The starting design is a 78-residue minibinder with three helices, set against ClpS, the ATP-dependent Clp protease adapter protein from Actinomycetes.

Target sequence: MSTYPNLEAPPLSSAETHQQVSLSQQSMPESERPWQTVVWDDPVNLMSYVSFVFQRHFGYTLQHAEDLMLRVHHDGHAIVAEGSREKMEMHVEAMHDYGLWSTLRQAGTP

Starting binder sequence: QRRRLYEARELDEAQRAEFARRAREIEERFPWNEEMEREHRRRKEARRRAPGGNRPLTAEQAEEFLRELEAAFEELAQ

A model of the two together, with the target as the first chain:
Amino acid sequence: MSTYPNLEAPPLSSAETHQQVSLSQQSMPESERPWQTVVWDDPVNLMSYVSFVFQRHFGYTLQHAEDLMLRVHHDGHAIVAEGSREKMEMHVEAMHDYGLWSTLRQAGTP
Amino acid sequence: QRRRLYEARELDEAQRAEFARRAREIEERFPWNEEMEREHRRRKEARRRAPGGNRPLTAEQAEEFLRELEAAFEELAQ
Repeated sequence: MSTYPNLEAPPLSSAETHQQVSLSQQSMPESERPWQTVVWDDPVNLMSYVSFVFQRHFGYTLQHAEDLMLRVHHDGHAIVAEGSREKMEMHVEAMHDYGLWSTLRQAGTP
Repeated sequence: QRRRLYEARELDEAQRAEFARRAREIEERFPWNEEMEREHRRRKEARRRAPGGNRPLTAEQAEEFLRELEAAFEELAQ
């Protein structure tokens, strides 16, 4: 198991059928593709609170934090950080500590 | 499986829009300052630790959360 298997049964075969949509990232070796911290919308979150969390935890400017917050609000989710798996997992746990809904994802996964 | 599980929601689109609108109304009524920030955070942390805290809120839970948050902000604003 190259990734954490708890929820298992990855749709990897489905990823290959979407090859023509994400060729540049999906053609990279898995070990070279970065990981992403994703934050999901929760309608009871105040927009100012979400923006505050992004500013305080990531050190983002107000403008950048608000842009991300609006993506969460309008699109239902946003990629708020990208990098090593360990660091992105740490961000996911921090988002949970702030009471935000967050998951870990690898770039180029369909 | 994992993607489907975290996309599962207790609220439909109309309910989500209604609760988001009410959250914005609370935000418009009260100044955003360190006290409000700390209170909101405290309540989010408590909700996260409650039974079922890693699952989406039901309509009843969302109603209760916003009602209690609003009452707390009213106290802080006095």

All three helices meet the target loop running from D41 to L46. Helix 1 also reaches the target's M47 and S48, while helix 2 extends across Y49 and F52 toward H96 and G99. The binder's loops add contacts that include the target's W40 and W101. Every structure and outcome here is computed, and none has been measured in the laboratory.

## K44R and F65V

Should K44R with F65V be avoided? Yes, predicted binding drops sharply. In the starting design, binder K44 on helix 2 forms a salt bridge with target D42 and hydrogen bonds to N45 and the G99 backbone. Binder F65 on helix 3 rests against target V44. The variant has no reliable bound arrangement. Arginine's broader tip may not fit among lysine's partners, or valine may leave a gap, but the two effects cannot be separated.

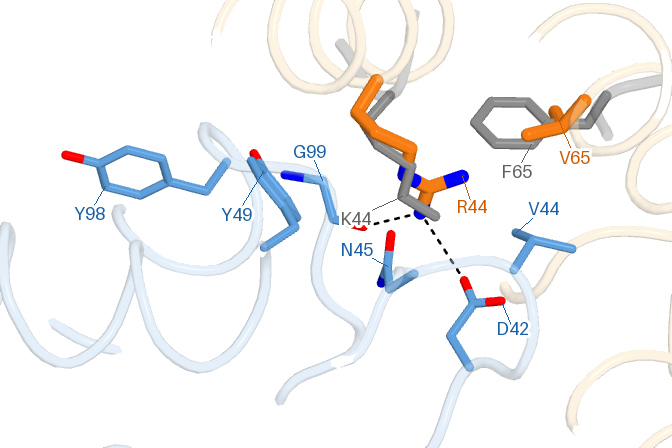
K44R and F65V near target D42, V44, N45 and G99, with old side chains gray, new ones orange and target residues blue. Throughout, dashed lines are the polar contacts of just the one model drawn; the discussion ignores those that don't recur across predictions.

## F19W

Does F19W do anything to binding at all? Yes, it greatly weakens it in the model. Binder F19 on helix 1 lies against target P43, and with tryptophan there the binder cannot be placed with confidence. Both side chains are aromatic, so the likely difficulty is the size or shape of the double ring.

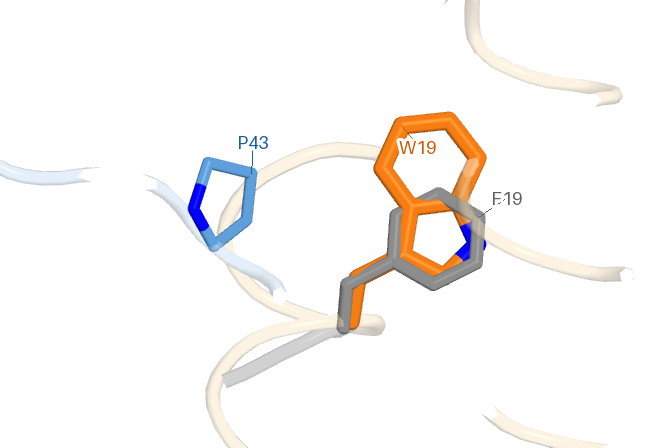
F19W beside target P43.

## E7R and L66Y

What happens to binding if we go with E7R and L66Y? It is predicted to get weaker. Binder loop position 7, previously without a stable partner, now touches target W40. On helix 3, Y66 keeps leucine's contact with target V44 and adds packing and a backbone hydrogen bond at P43. Binder L11 also reaches P43, while binder R16 loses its salt bridge to target D41. With so much gained, the contacts do not readily explain the decline.

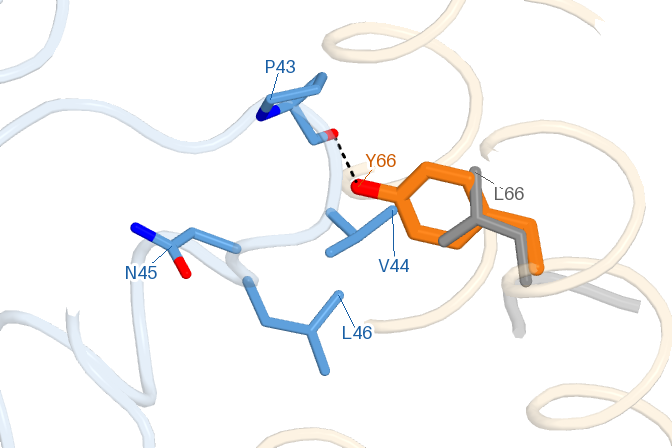
L66Y alongside target P43, V44, N45 and L46.

## A23Y and H40M

Suppose A23Y and H40M were present. Would this be a poorer binder? Yes, a far poorer one by prediction. Binder A23 on helix 1 only grazes target P43, N45 and L46, while binder H40 on helix 2 sits against target L46 and Y49. No dependable complex emerges after the edits. Tyrosine may crowd the target loop, or methionine may be a poor substitute for histidine's flat, polar ring.

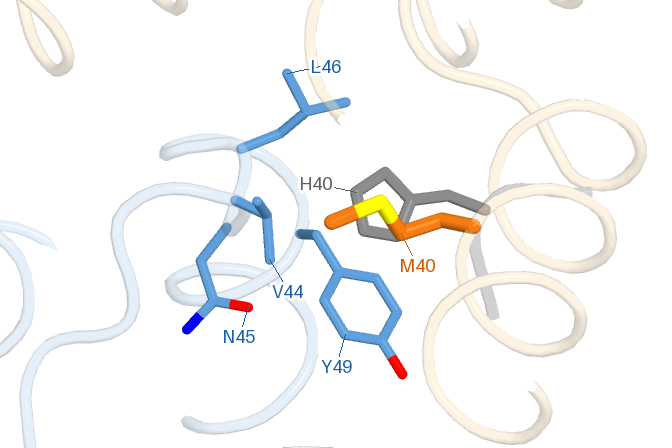
H40M with target V44, N45, L46 and Y49.

## R2L and A23K

What is your call on R2L with A23K: keep, cut or indifferent? Keep, because predicted binding improves, and this variant replaces the starting design as the current lead. Where alanine hardly reached, binder K23 hydrogen bonds to the backbone of target D42 and N45 and lies along P43, V44 and L46. Lysine plausibly suits this loop by offering carbons for packing and an amino group for backbone carbonyls.

Binder L11, I26 and H40 also gain contacts with the loop, though R16 loses its salt bridge to target D41. Binder position 2 has no consistent partner before or after, which makes A23K the likelier cause without proving it.

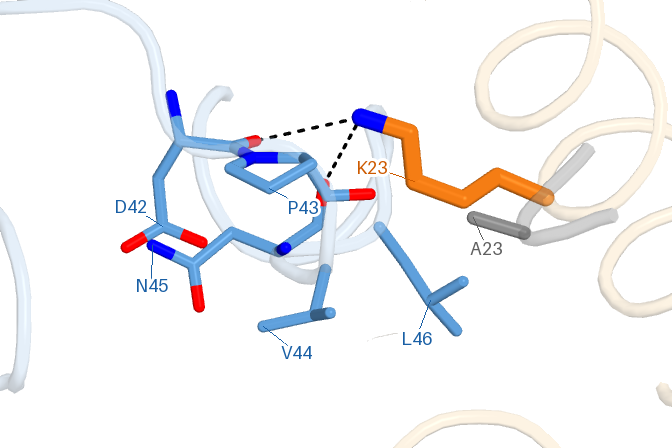
A23K beside the target loop from D42 to L46.

## R48P and N54D

Does the variant with R48P and N54D gain or lose affinity against the current lead? It loses a great deal of computed affinity. Binder R48 on helix 2 hydrogen bonds to the backbone of target H96, whereas proline makes no lasting contact, and the binder shifts. Loop position 54 of the binder goes from brushing target W101 to brushing H96, L100 and W101. Proline may unsettle the helix as well as remove the bond, though the aspartate could also contribute.

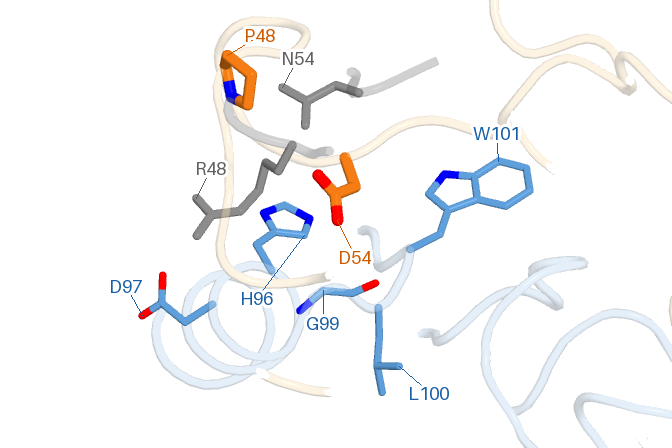
R48P and N54D near target H96, D97, G99, L100 and W101.

## E27H

Should we steer clear of E27H? Yes, modelled binding falls steeply. Binder E27 on helix 1 touches target L46 and M47, and hydrogen bonds to the M47 and S48 backbone and the S48 side chain. Histidine leaves the binder without a trustworthy placement. Glutamate is well suited to accepting bonds from exposed amides at the start of a helix, and a rigid ring probably cannot match that geometry.

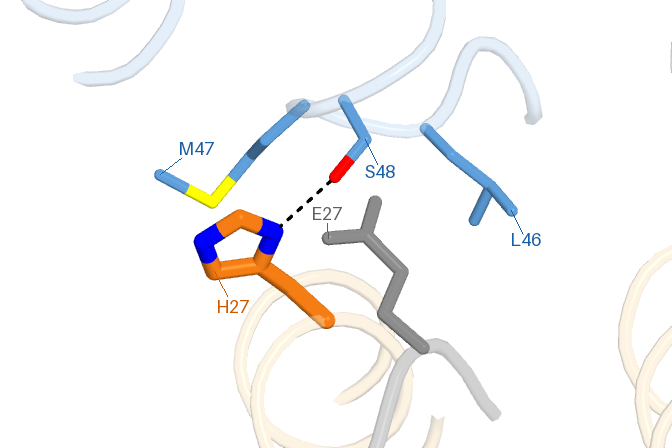
E27H next to target L46, M47 and S48.

## K23V and W32R

Do K23V and W32R make any difference to binding? Yes, they are predicted to weaken it severely. The binder adopts a different pose, in which its V23 touches target Y49 and lysine's bonds to the target loop are gone. Binder loop residue W32 lay against target S48 and Y49, but R32 finds no regular partner. Two footholds change together, so either loss could be responsible.

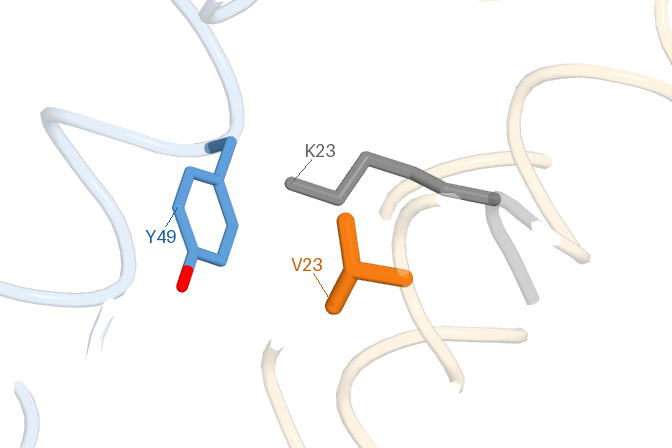
K23V and target Y49, with the old binder overlaid on the new pose.

## E27V and H40I

Where does binding go with E27V and H40I? It becomes much weaker in the prediction. Binder V27 still touches target L46 but has none of glutamate's hydrogen bonds to M47 and S48. Binder I40 retains target Y49 but gives up histidine's packing with N45 and L46 and its bond to the L46 backbone. Binder K44 also loses packing with target N45. Nonpolar contact seems unable to replace these polar links.

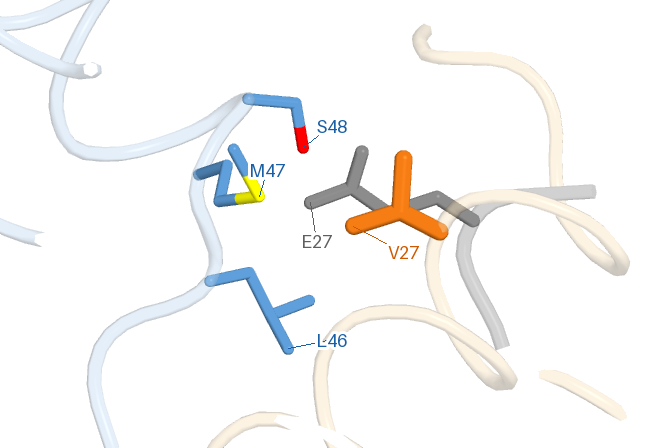
E27V facing target L46, M47 and S48.

## W32M

Suppose the binder carried W32M. Would it bind less well? No, it is expected to bind far better, and this variant becomes the current lead. Binder M32 keeps tryptophan's contacts with target S48 and Y49 and adds F52. A flexible side chain may settle against these aromatic rings more easily than a rigid indole. Binder R41 gains a hydrogen bond to the target D97 backbone. The improvement comes even though binder F19 and A62 let go of target P43, and binder P56 of target W101.

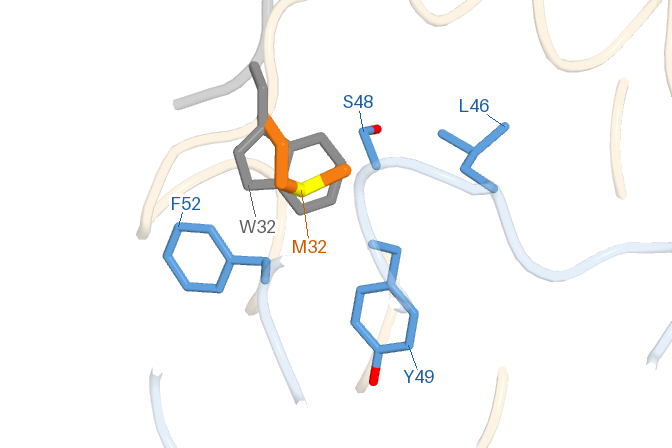
W32M among target L46, S48, Y49 and F52.

## H40Y and K44E

Keep, cut or indifferent: how would you judge H40Y with K44E? Cut, since predicted binding is much worse. Binder Y40 stays against target Y49, but its backbone hydrogen bond moves from target L46 to V44. Binder E44 merely touches target G99, losing lysine's salt bridge to D42 and its hydrogen bonds. Gains elsewhere, including a salt bridge from binder K23 to target D41, do not compensate. Placing a negative charge near target D42 is a plausible cause, although the tyrosine may share the blame.

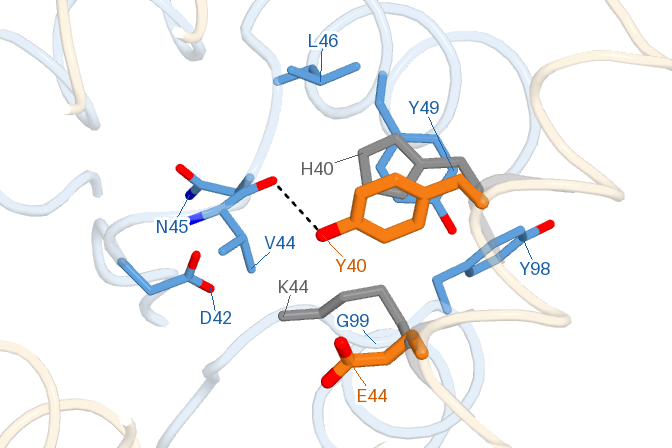
H40Y and K44E with target D42, V44, N45, L46, Y49 and G99.

## R16L and E37A

Is affinity gained or lost with R16L and E37A? It is gained in the model, and both edits join the current lead. Binder R16 on helix 1 has no stable partner by now, and leucine just skims target P43. On helix 2, A37 touches target Y49 and F52 as glutamate did, and binder E34 gains contact with F52. Removing a charge beside those rings may help, but the contacts change little and neither edit is tested alone.

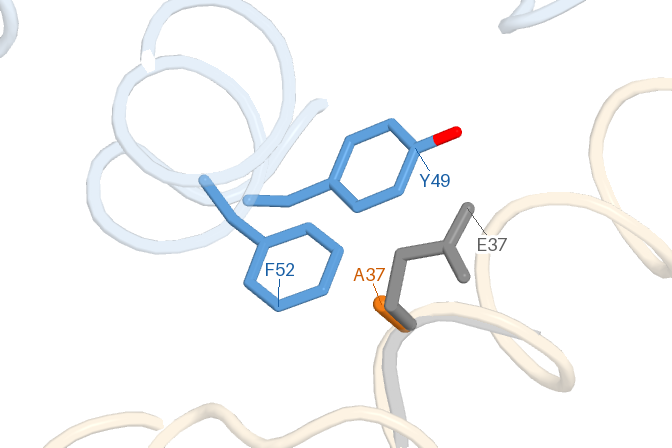
E37A by target Y49 and F52, with the old binder superimposed on the new pose.

## R3H and E27S

Should R3H with E27S be avoided? Not necessarily, as predicted binding is about level, though the current lead stays. Binder S27 preserves glutamate's hydrogen bonds to target M47 and S48 while losing its packing with L46 and M47. Binder loop position 3, previously unengaged, meets target W40 and W101. As the pose shifts, binder Y6 leaves target W40, and binder K23 trades its backbone bonds for a salt bridge to target D41. This suggests that hydrogen bonding matters more than charge at binder position 27, although H3 could be masking a cost.

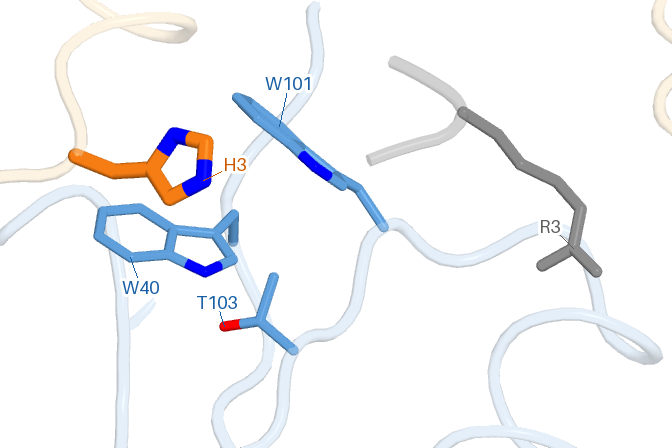
R3H near target W40, W101 and T103, with the old binder laid over the new pose.

## K23W and A37M

Do K23W and A37M affect binding at all? Yes, computed binding is far weaker. In the current lead, binder K23 bonds to the backbone of target P43 and N45, and binder A37 sits against target Y49 and F52. The variant yields no convincing complex. Tryptophan probably cannot reproduce lysine's fit along the loop, and methionine may need more room than alanine leaves.

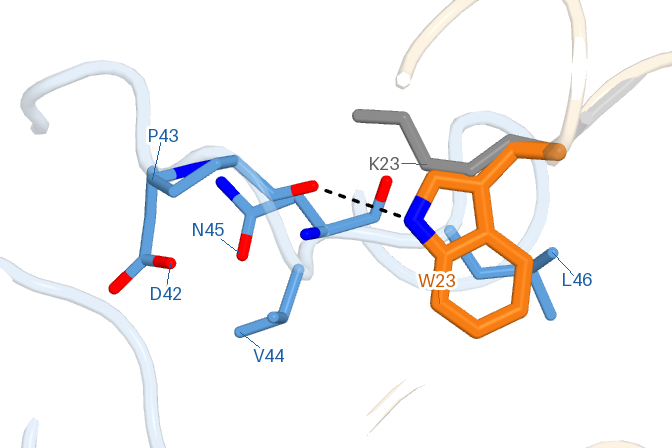
K23W beside target residues D42 through L46.

## R9F and A20L

What becomes of binding with R9F and A20L? It is predicted to weaken greatly. Binder loop residue R9 forms a salt bridge with target D41, whereas F9 lies against P43 and V44. On helix 1, position 20 only grazes target H73 either way. The binder shifts, bringing its F19 onto target P43 and V44 while its Y6, L11 and K23 each lose packing. The new ring may compete for an already occupied surface, but its effect is not isolated.

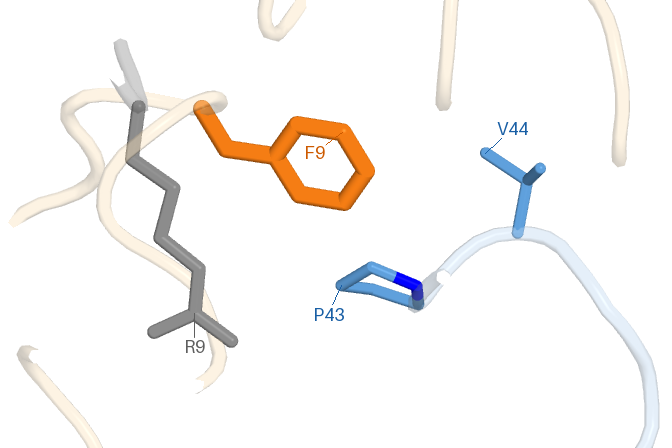
R9F with target P43 and V44, the old binder overlaid on the new pose.

## Y6H

Suppose we introduce Y6H. Would the binder be any poorer? No, it is predicted to be about as good as before, and the current lead is retained. Binder loop residue Y6 rests on target W40, while histidine holds no steady contact and the pose moves. That aromatic contact therefore appears dispensable.

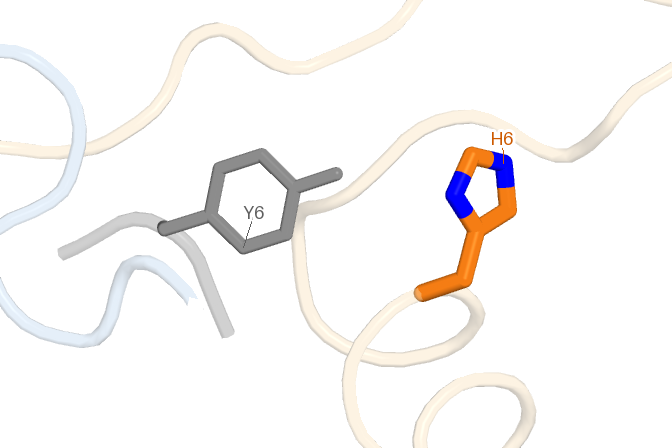
Y6H with the old binder laid over the new pose and no target residue near enough to draw.

## What the predictions favor

The best design overall carries R2L, R16L, A23K, W32M and E37A. It has a confidently modelled interface and is predicted to bind far better than the start.

Final binder sequence: QLRRLYEARELDEAQLAEFARRKREIEERFPMNEEMAREHRRRKEARRRAPGGNRPLTAEQAEEFLRELEAAFEELAQ

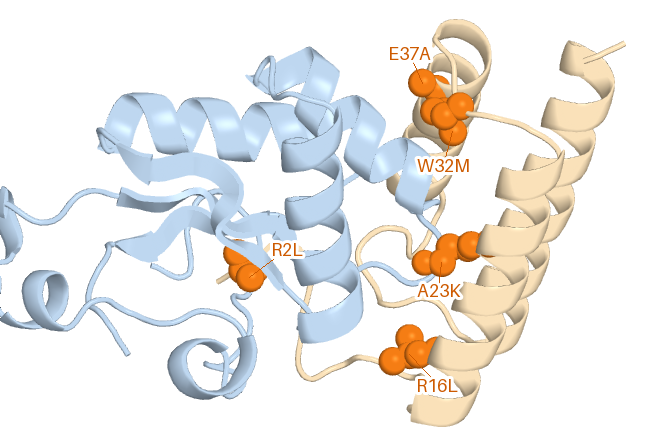
The whole final complex, with the target pale blue, the binder pale orange and side chains that differ from the start as orange spheres.

The predictions favor a binder that surrounds the target's D41 to L46 loop with both hydrogen bonds and nonpolar packing. Binder K23 and H40 bond to its backbone, while binder R9 and K44 supply positive charges for target D41 and D42. Binder I26, L57, F65, L66, L69 and F73 cover target V44 and L46.

Next to that loop, binder position 27 appears to need a well-placed hydrogen bond acceptor for target M47 and S48, either glutamate or possibly serine. Target Y49 and F52 favor flexible, nonpolar methionine at binder position 32, the clearest single gain, and accommodate a small alanine at 37. Binder R41 and R48 extend the interface to the backbone of target D97 and H96.

In the binder, the predictions argue directly against tryptophan at 19 and histidine at 27. Paired edits also warn, with less certainty, against aromatic rings at 23, proline at 48, and replacements that remove the polar contacts at 9, 23, 27, 40 or 44.